# Interface mutations in a minibinder against hydroxymyristoyl-ACP dehydratase

The target was a hydroxymyristoyl-ACP dehydratase from Acetobacteraceae, possibly a single domain of the protein. Its site comprised a largely hydrophobic helix bearing an aspartate, an adjacent strand and the surrounding loops.

Target sequence: MSDGPWTARFRVPADHPCLPGHFPGRPVVPGVVLLDHVMQAAQAAGLAGAGPGATARLPAAKFLRPVGPEEEVELTLRRTATGRLAFAGSVAGTPAFQGELA

Starting binder, a helical design of 78 residues: SKEPEKLLRWYLRQVIILVMLLEDAKIDKEQKEDFKEEARFFIRKAEKLIKENKDLDKELVKKAKKYVKKLRRLLKRI

Predicted structure:
């Protein structure tokens, strides 16, 4: 079994209930929703258990640009030398967020 | 119907993740303020759904109220 990378793609549709319809002029996918997709992708790849409580800590998470509705995120997961799970999300090749699950 | 319960489970999941982020993650101050605003958003959504739907699964409602209370207390501290 390799240490990755594992990839996934996701998109938050414009009518998703997570989109803050009350943000004046700028619907933006909440950062927590992006991290939830990371956790789901980790579970789907057999790298973590089910549910949000199965993830230990997020020792680092950086959000580099906002992710809008209907933007496709390409997510990459990779196991590090210390056994942590690194993740990175991009939109049209531009980095959007990154971090590690401990 | 099953739609309100599915939505509450999803809101609860976001509330739990926000507790984890705001307790343990080291994030810059701007991102922290964004997560605090997201926390207020999901707290309002979960509470409204519980208030408007009296037939929701009792164990789900109990768990949602527990984590909403925990997140509210965390927001006062940080």
């Amino acid at each position: 079994m390799s240490d990755g990378p594992w990839t996934a793609r996701f998109r938050v549709p414009a009518d998703h209930p997570c989109l803050p319809g009350h943000f004046p002029g700028r619907p933006v996918v909440p950062g927590v929703v992006l991290l939830d997709h990371v956790m789901q992708a980790a579970q789907a790849a057999g790298l973590a258990g089910a549910g949000p409580g199965a993830t230990a800590r997020l020792p680092a998470a950086k959000f580099l640009r906002p992710v809008g509705p209907e933007e496709e995120v390409e997510l990459t997961l990779r196991r590090t030398a210390t056994g942590r799970l690194a993740f990175a999300g991009s939109v049209a090749g531009t980095p959007a967020f990154q971090g590690e699950l401990a | 119907s099953k739609e309100p319960e599915k939505l509450l489970r999803w809101y609860l999941r976001q509330v739990i993740i926000l507790v984890m982020l705001l307790e343990d993650a080291k994030i810059d101050k701007e991102q922290k303020e964004d997560f605090k605003e997201e926390a207020r958003f999901f707290i309002r959504k979960a509470e409204k759904l519980i208030k408007e739907n009296k037939d929701l699964d009792k164990e789900l409602v109990k768990k949602a109220k527990k984590y909403v209370k925990k997140l509210r207390r965390l927001l006062k501290r940080i």

All structures and outcomes were computed, and none was measured experimentally. Each round mutated the baseline, meaning the best design so far, and only improvements were carried forward. Residues belong to the binder unless assigned to the target.

## Contacts around the target helix and strand

Round 1 introduced p.Leu18Ser + p.Leu21Tyr into helix 1, where Leu18 had rested on target Val32, and Leu21 on target Leu35 and Leu58. Predicted affinity stayed about level. Ser18 only grazed target Val32, while Tyr21 kept the leucine's partners and reached target Ala61. Packing gained at one position may have offset packing lost at the other.

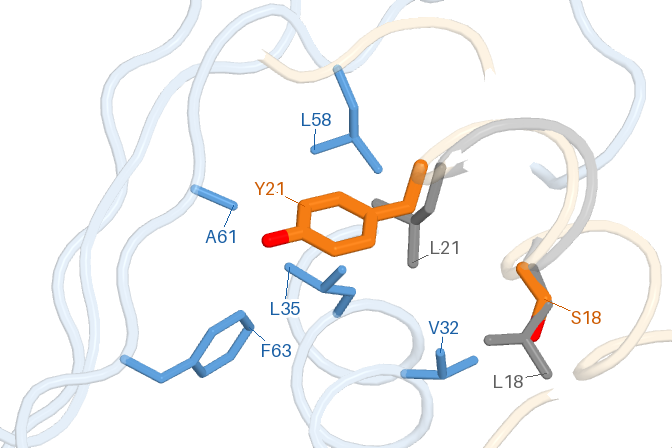
Mutations p.Leu18Ser + p.Leu21Tyr, with old side chains in gray, new ones in orange, and target Val32, Leu35, Leu58 and Ala61 in blue. In every panel, a dashed line is a polar contact in that particular model; only those that persist from model to model count as bonds in the text.

Round 2 tested p.Gln14Asn + p.Met20Glu + p.Gln31Asp. Gln14 had hydrogen-bonded to target Asp36, Met20 had lain against target Pro52, and Gln31 in helix 2 had skimmed the target strand. Overall, modelled binding moved in neither direction. Asp31 hydrogen-bonded to the backbone of target Phe63, but Asn14 traded its hydrogen bond for contact with target Val32 and Glu20 made only glancing contacts, so the effects possibly cancelled.

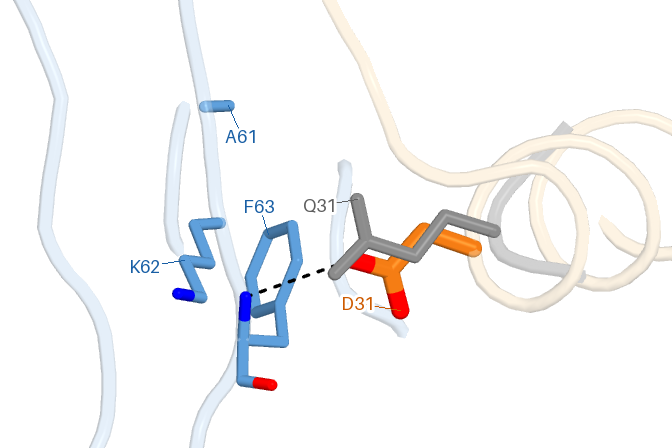
Mutation p.Gln31Asp beside target Ala61, Lys62 and Phe63.

Round 3 placed p.Glu38Leu + p.Phe42Trp in helix 2. Glu38 had touched target Pro30 and hydrogen-bonded to the backbone of target Gly31 and Val32, while Phe42 had covered target Pro30 and Val32. With this pair, the predicted interaction was severely undermined. Leu38 offered only nonpolar contact, Trp42 turned to target Cys18, and neighbouring Phe41 lost its packing. A carboxylate suits the free backbone amides at the start of a helix, so losing it was a plausible cause, though not an isolated one.

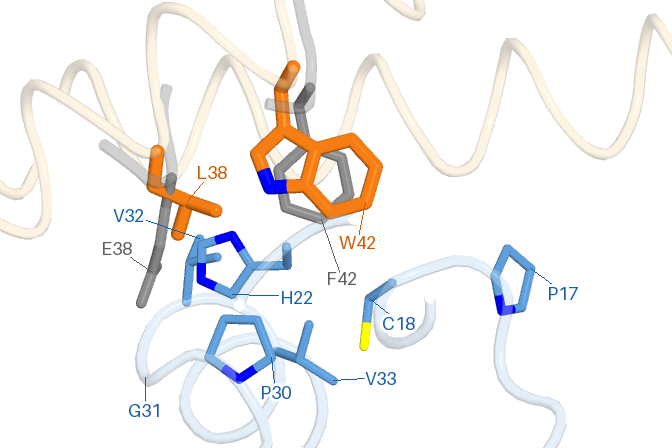
Mutations p.Glu38Leu + p.Phe42Trp near target Cys18, Pro30, Gly31 and Val32.

Round 4 combined p.Gln31Asp + p.Phe35Leu. Gln31 had brushed the target strand, and Phe35 had sat against target Gly31, Leu35 and Phe63. The pair improved predicted binding and entered the baseline. Asp31 bonded to the backbone of target Phe63 and, along with Asp28, formed a salt bridge to target Lys62. Binder Leu35 retained only target Phe63. Since Asp31 had brought no net gain in round 2, the smaller side chain at position 35 may have helped the acidic residues settle against the strand.

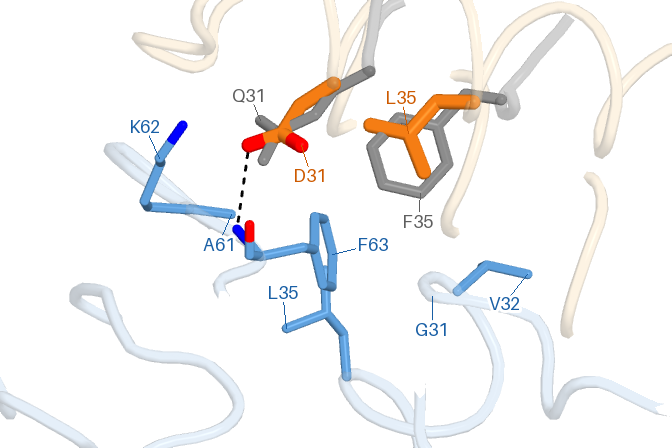
Mutations p.Gln31Asp + p.Phe35Leu with target Gly31, Leu35, Lys62 and Phe63.

## The binder loop and its flanking helices

Round 5 introduced p.Leu18Arg + p.Ala25Asp + p.Lys26Gln. Leu18 had contacted target Val32. In the loop, Ala25 had lain lightly along target Leu58 to Ala60, and Lys26 had paired backbone to backbone with target Pro59. The variant was a large predicted regression from the baseline. It could not be placed reliably, leaving its contacts unknown, but new charges beside nonpolar surfaces may have been costly.

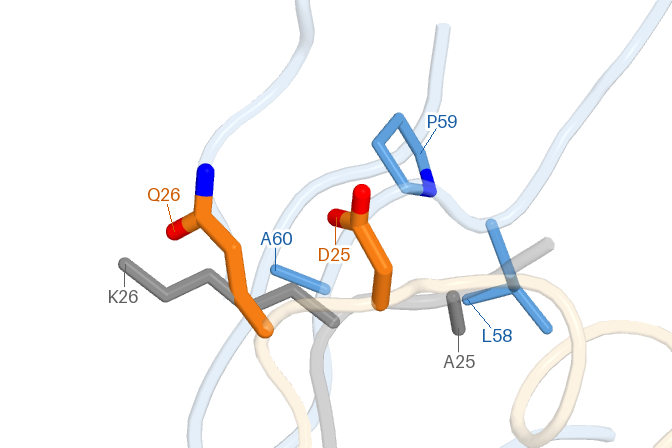
Mutations p.Ala25Asp + p.Lys26Gln, overlaid on the earlier pose, beside target Leu58, Pro59 and Ala60.

Round 6 tested p.Met20Glu + p.Lys65Arg. Met20 had by then reached target Met39, Pro52, Arg57 and Leu58, whereas Lys65 in helix 3 had no stable partner. Computed affinity was essentially flat. Glu20 merely brushed target Ala56, and Arg65 stayed unengaged, suggesting that the methionine's packing was dispensable.

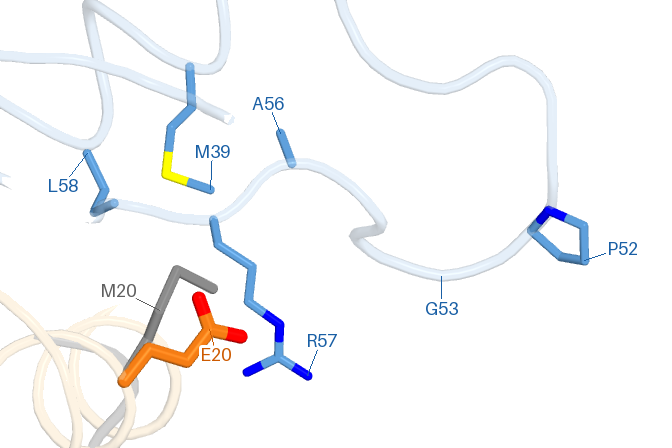
Mutation p.Met20Glu among target Met39, Pro52, Ala56, Arg57 and Leu58.

Round 7 applied p.Ile16Leu + p.Asp31Ser + p.Phe42Trp. Ile16 had met target Pro52, Asp31 target Lys62 and Phe63, and Phe42 target Pro30 and Val32. Predicted binding turned sharply downward. Leu16 disengaged, and although Ser31 kept the backbone hydrogen bond, neither it nor Asp28 formed a salt bridge to target Lys62. Trp42 added target Cys18 and Val33, yet had also featured in the decline of round 3. Lost charge pairing and the bulky indole were both possible causes.

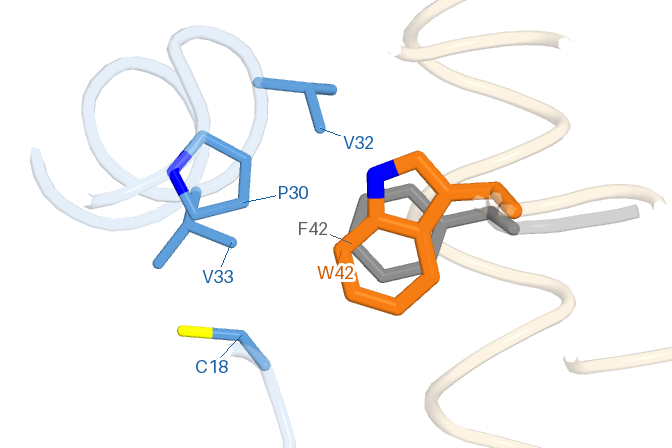
Mutation p.Phe42Trp against target Cys18, Pro30, Val32 and Val33.

Round 8 examined p.Ile16Met + p.Asp28Tyr + p.Leu35Tyr. The original residues had engaged target Pro52, Lys62 and Phe63, respectively. The combination weakened modelled binding. Met16 and Tyr35 kept those partners, but Tyr28 lost the salt bridge and Asp31 let go of target Phe63. Removing a charge while restoring aromatic bulk at position 35 probably disturbed the fit along the strand.

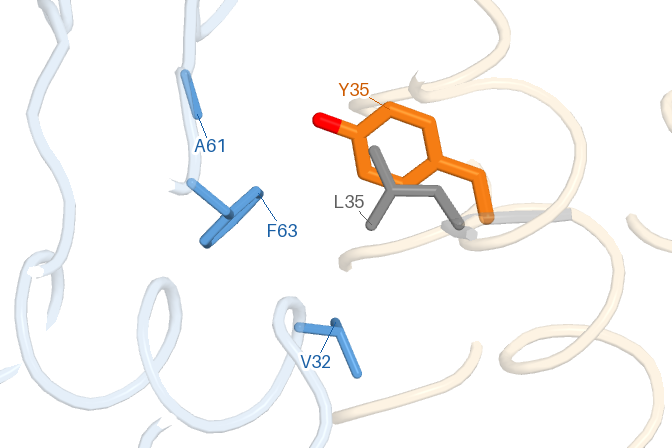
Mutation p.Leu35Tyr near target Val32, Ala61 and Phe63.

Round 9 introduced p.Leu7Met + p.Leu35Asn + p.Glu37Leu. Leu7 had rested on target Pro17 and binder Leu35 on target Phe63, while Glu37 had lacked a lasting contact. The prediction showed no appreciable change from the baseline. Met7 kept target Pro17, Asn35 scarcely reached target Phe63, and Leu37 found target Phe23. Either packing at position 35 mattered little or the new contact compensated.

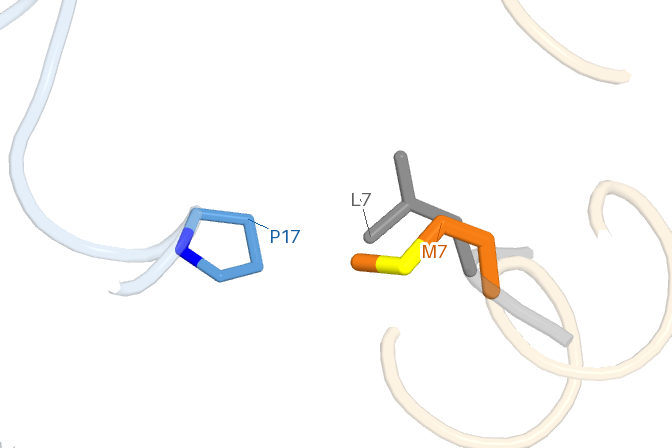
Mutation p.Leu7Met beside target Pro17.

## Helix 1 opposite target Asp36

Round 10 tested p.Arg9Glu + p.Gln14Asn + p.Asp34Asn. Of these residues, only Gln14 had engaged the target, through its hydrogen bond to target Asp36. The modelled interaction was largely undisturbed. Asn14 again lay against target Val32, and Glu9 and Asn34 remained free. As in round 2, the glutamine's hydrogen bond appeared replaceable.

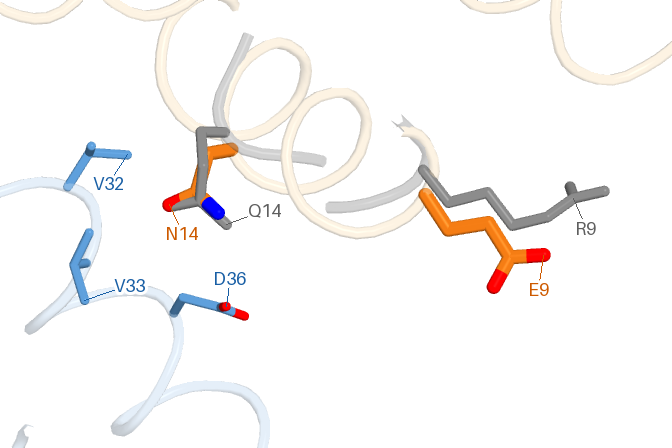
Mutations p.Arg9Glu + p.Gln14Asn with target Val32, Val33 and Asp36.

Round 11 combined p.Arg13Asn + p.Ile17Val + p.Glu38Lys. Arg13 had formed a salt bridge with target Asp36, Ile17 had spanned target Val32, Asp36 and Met39, and Glu38 had capped the target helix. Expected affinity fell steeply. No dependable binding geometry emerged. Lysine cannot accept hydrogen bonds from backbone amides, making it a likely contributor, although the shortened helix 1 side chains may also have mattered.

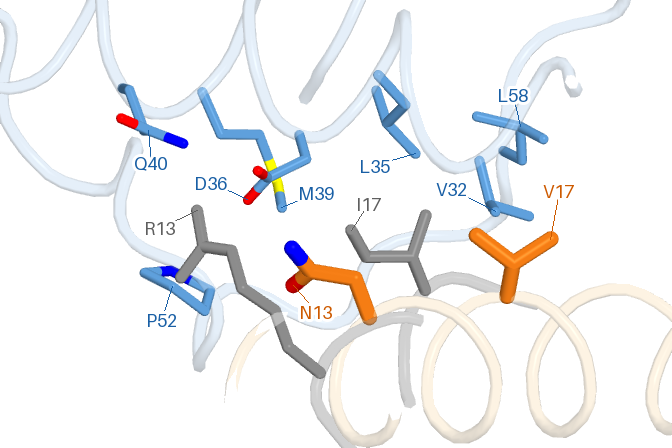
Mutations p.Arg13Asn + p.Ile17Val with target Val32, Asp36, Met39 and Pro52.

Round 12 applied p.Trp10Phe + p.Arg13Leu + p.Ile16Arg. Trp10 had covered target His16, Cys18 and Val33, Arg13 had paired with target Asp36, and both Arg13 and Ile16 had touched target Pro52. Predicted binding moved upward, and all three mutations joined the baseline. Phe10 retained target His16 and Cys18, Leu13 lay against target Asp36 without a salt bridge, and Arg16 had no persistent partner. These sparser contacts did not explain the gain.

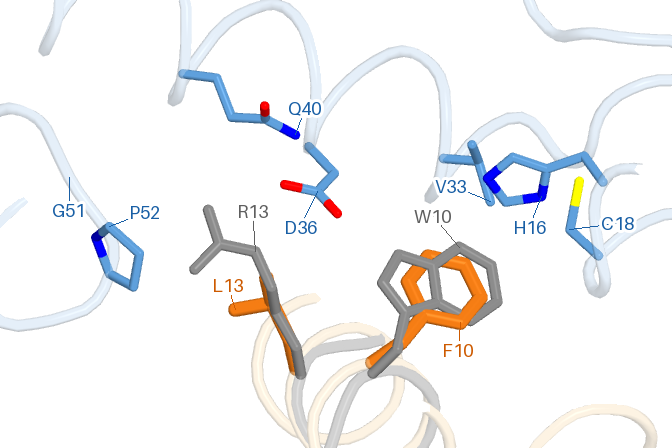
Mutations p.Trp10Phe + p.Arg13Leu near target His16, Cys18, Val33, Asp36 and Pro52.

## Contacts along the target loops

Round 13 introduced p.Leu21Phe + p.Glu38Arg + p.Lys45Gly. Leu21 had contacted target Leu35 and Leu58, Glu38 had capped the target helix, and Lys45 had hydrogen-bonded to the backbone of target Pro20. Together, the mutations greatly undermined the computed interaction. The binder's placement was too uncertain to assign contacts. An aromatic ring had been tolerated at position 21 in round 1, so charge reversal at position 38 or a helix-destabilizing glycine seemed the likelier cause.

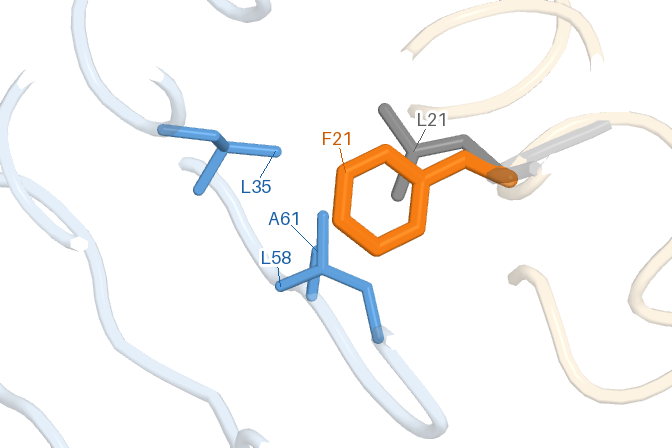
Mutation p.Leu21Phe, overlaid on the earlier pose, with target Leu35, Leu58 and Ala61.

Round 14 tested p.Phe10Tyr + p.Asp24Val + p.Lys26Ile. Phe10 had met target His16 and Cys18, Asp24 had grazed target Pro59, and the Lys26 backbone had bonded to target Pro59 and Ala61. The set weakened predicted binding. Ile26 preserved the backbone pairing and Val24 remained peripheral, but Tyr10 lost target Cys18 and Leu13 lost target Asp36. The added hydroxyl may have displaced this part of helix 1, although it was not tested alone.

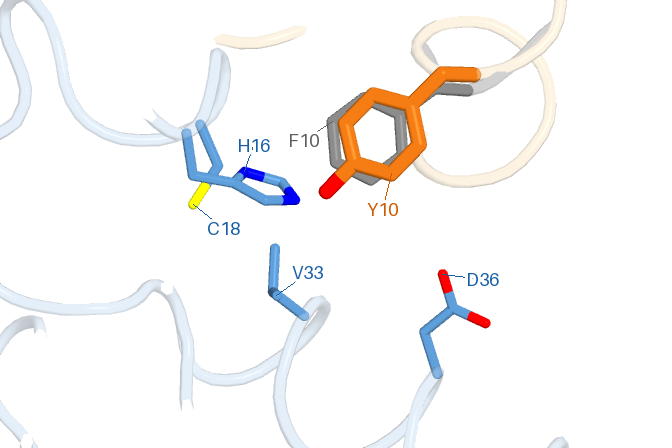
Mutation p.Phe10Tyr beside target His16, Cys18, Val33 and Asp36.

Round 15 examined p.Gln14Tyr + p.Asp31Tyr + p.Glu38Phe. Gln14 had bonded to target Asp36, Asp31 to target Lys62 and Phe63, and Glu38 to target Gly31 and Val32. The result was a major predicted regression from the baseline. No trustworthy pose was obtained, plausibly because bulky rings could not reproduce the carboxylates' polar contacts.

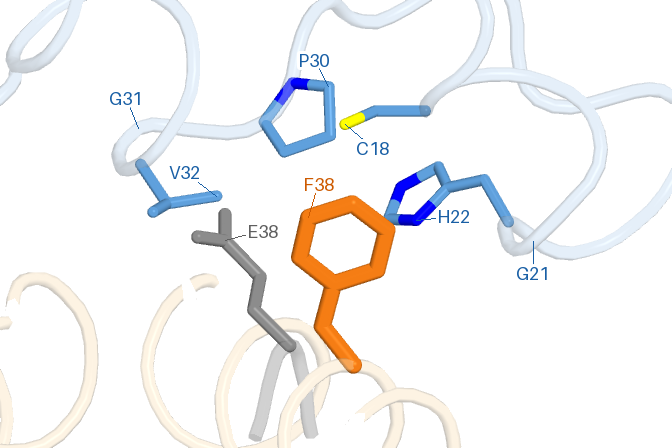
Mutation p.Glu38Phe with target His22, Pro30, Gly31 and Val32.

Round 16 combined p.Met20Leu + p.Ala25Lys. Met20 had rested on target Arg57 and Leu58, and Ala25 had skimmed target Leu58 to Ala60. Predicted affinity went down. Leu20 only brushed target Ala56, and Lys25 found no stable partner. Because a similar loss of packing at position 20 had been tolerated with glutamate, the lysine was the more probable cause.

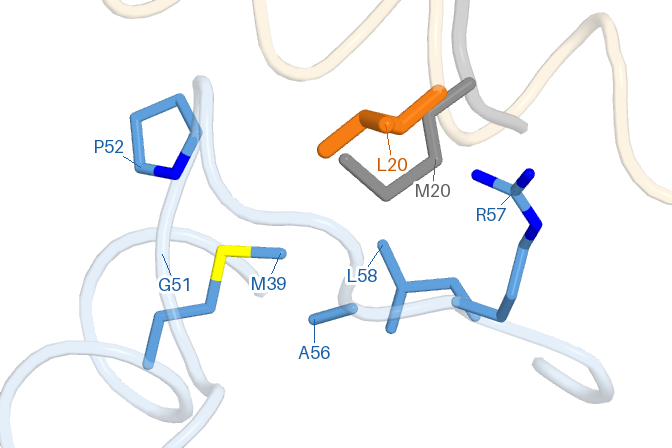
Mutation p.Met20Leu among target Met39, Ala56, Arg57 and Leu58.

## The complete interface

The best design came from round 12 and carried p.Trp10Phe + p.Arg13Leu + p.Ile16Arg + p.Gln31Asp + p.Phe35Leu. It was predicted to bind far better than the starting binder, with a confidently modelled interface.

Final sequence: SKEPEKLLRFYLLQVRILVMLLEDAKIDKEDKEDLKEEARFFIRKAEKLIKENKDLDKELVKKAKKYVKKLRRLLKRI

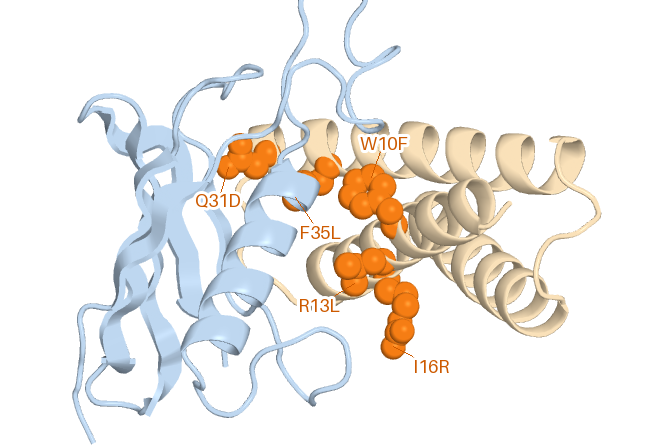
The final complex, with the target in pale blue, the binder in pale orange, and side chains differing from the start as orange spheres.

The predictions favored acidic anchors around a hydrophobic core. Glu38 capped the target helix, and every variant replacing it fared far worse, though always with other mutations present. Asp28 and Asp31 paired with target Lys62, while the backbone at position 26 bonded to target Pro59 and Ala61. Nonpolar Ile17, Leu18 and Leu21 covered the target helix, and Phe10, Phe41 and Phe42 met the adjoining loops.

Leucine was favored at positions 13 and 35, and phenylalanine at 10, each as part of a combination. Positions 7, 14 and 20 tolerated some change, and a salt bridge to target Asp36 appeared unnecessary. With the same caution about combined mutations, the predictions argued against removing the acidic anchors, placing charges at 18 or 25, or using tyrosine at 10 or 35, tryptophan at 42 or glycine at 45.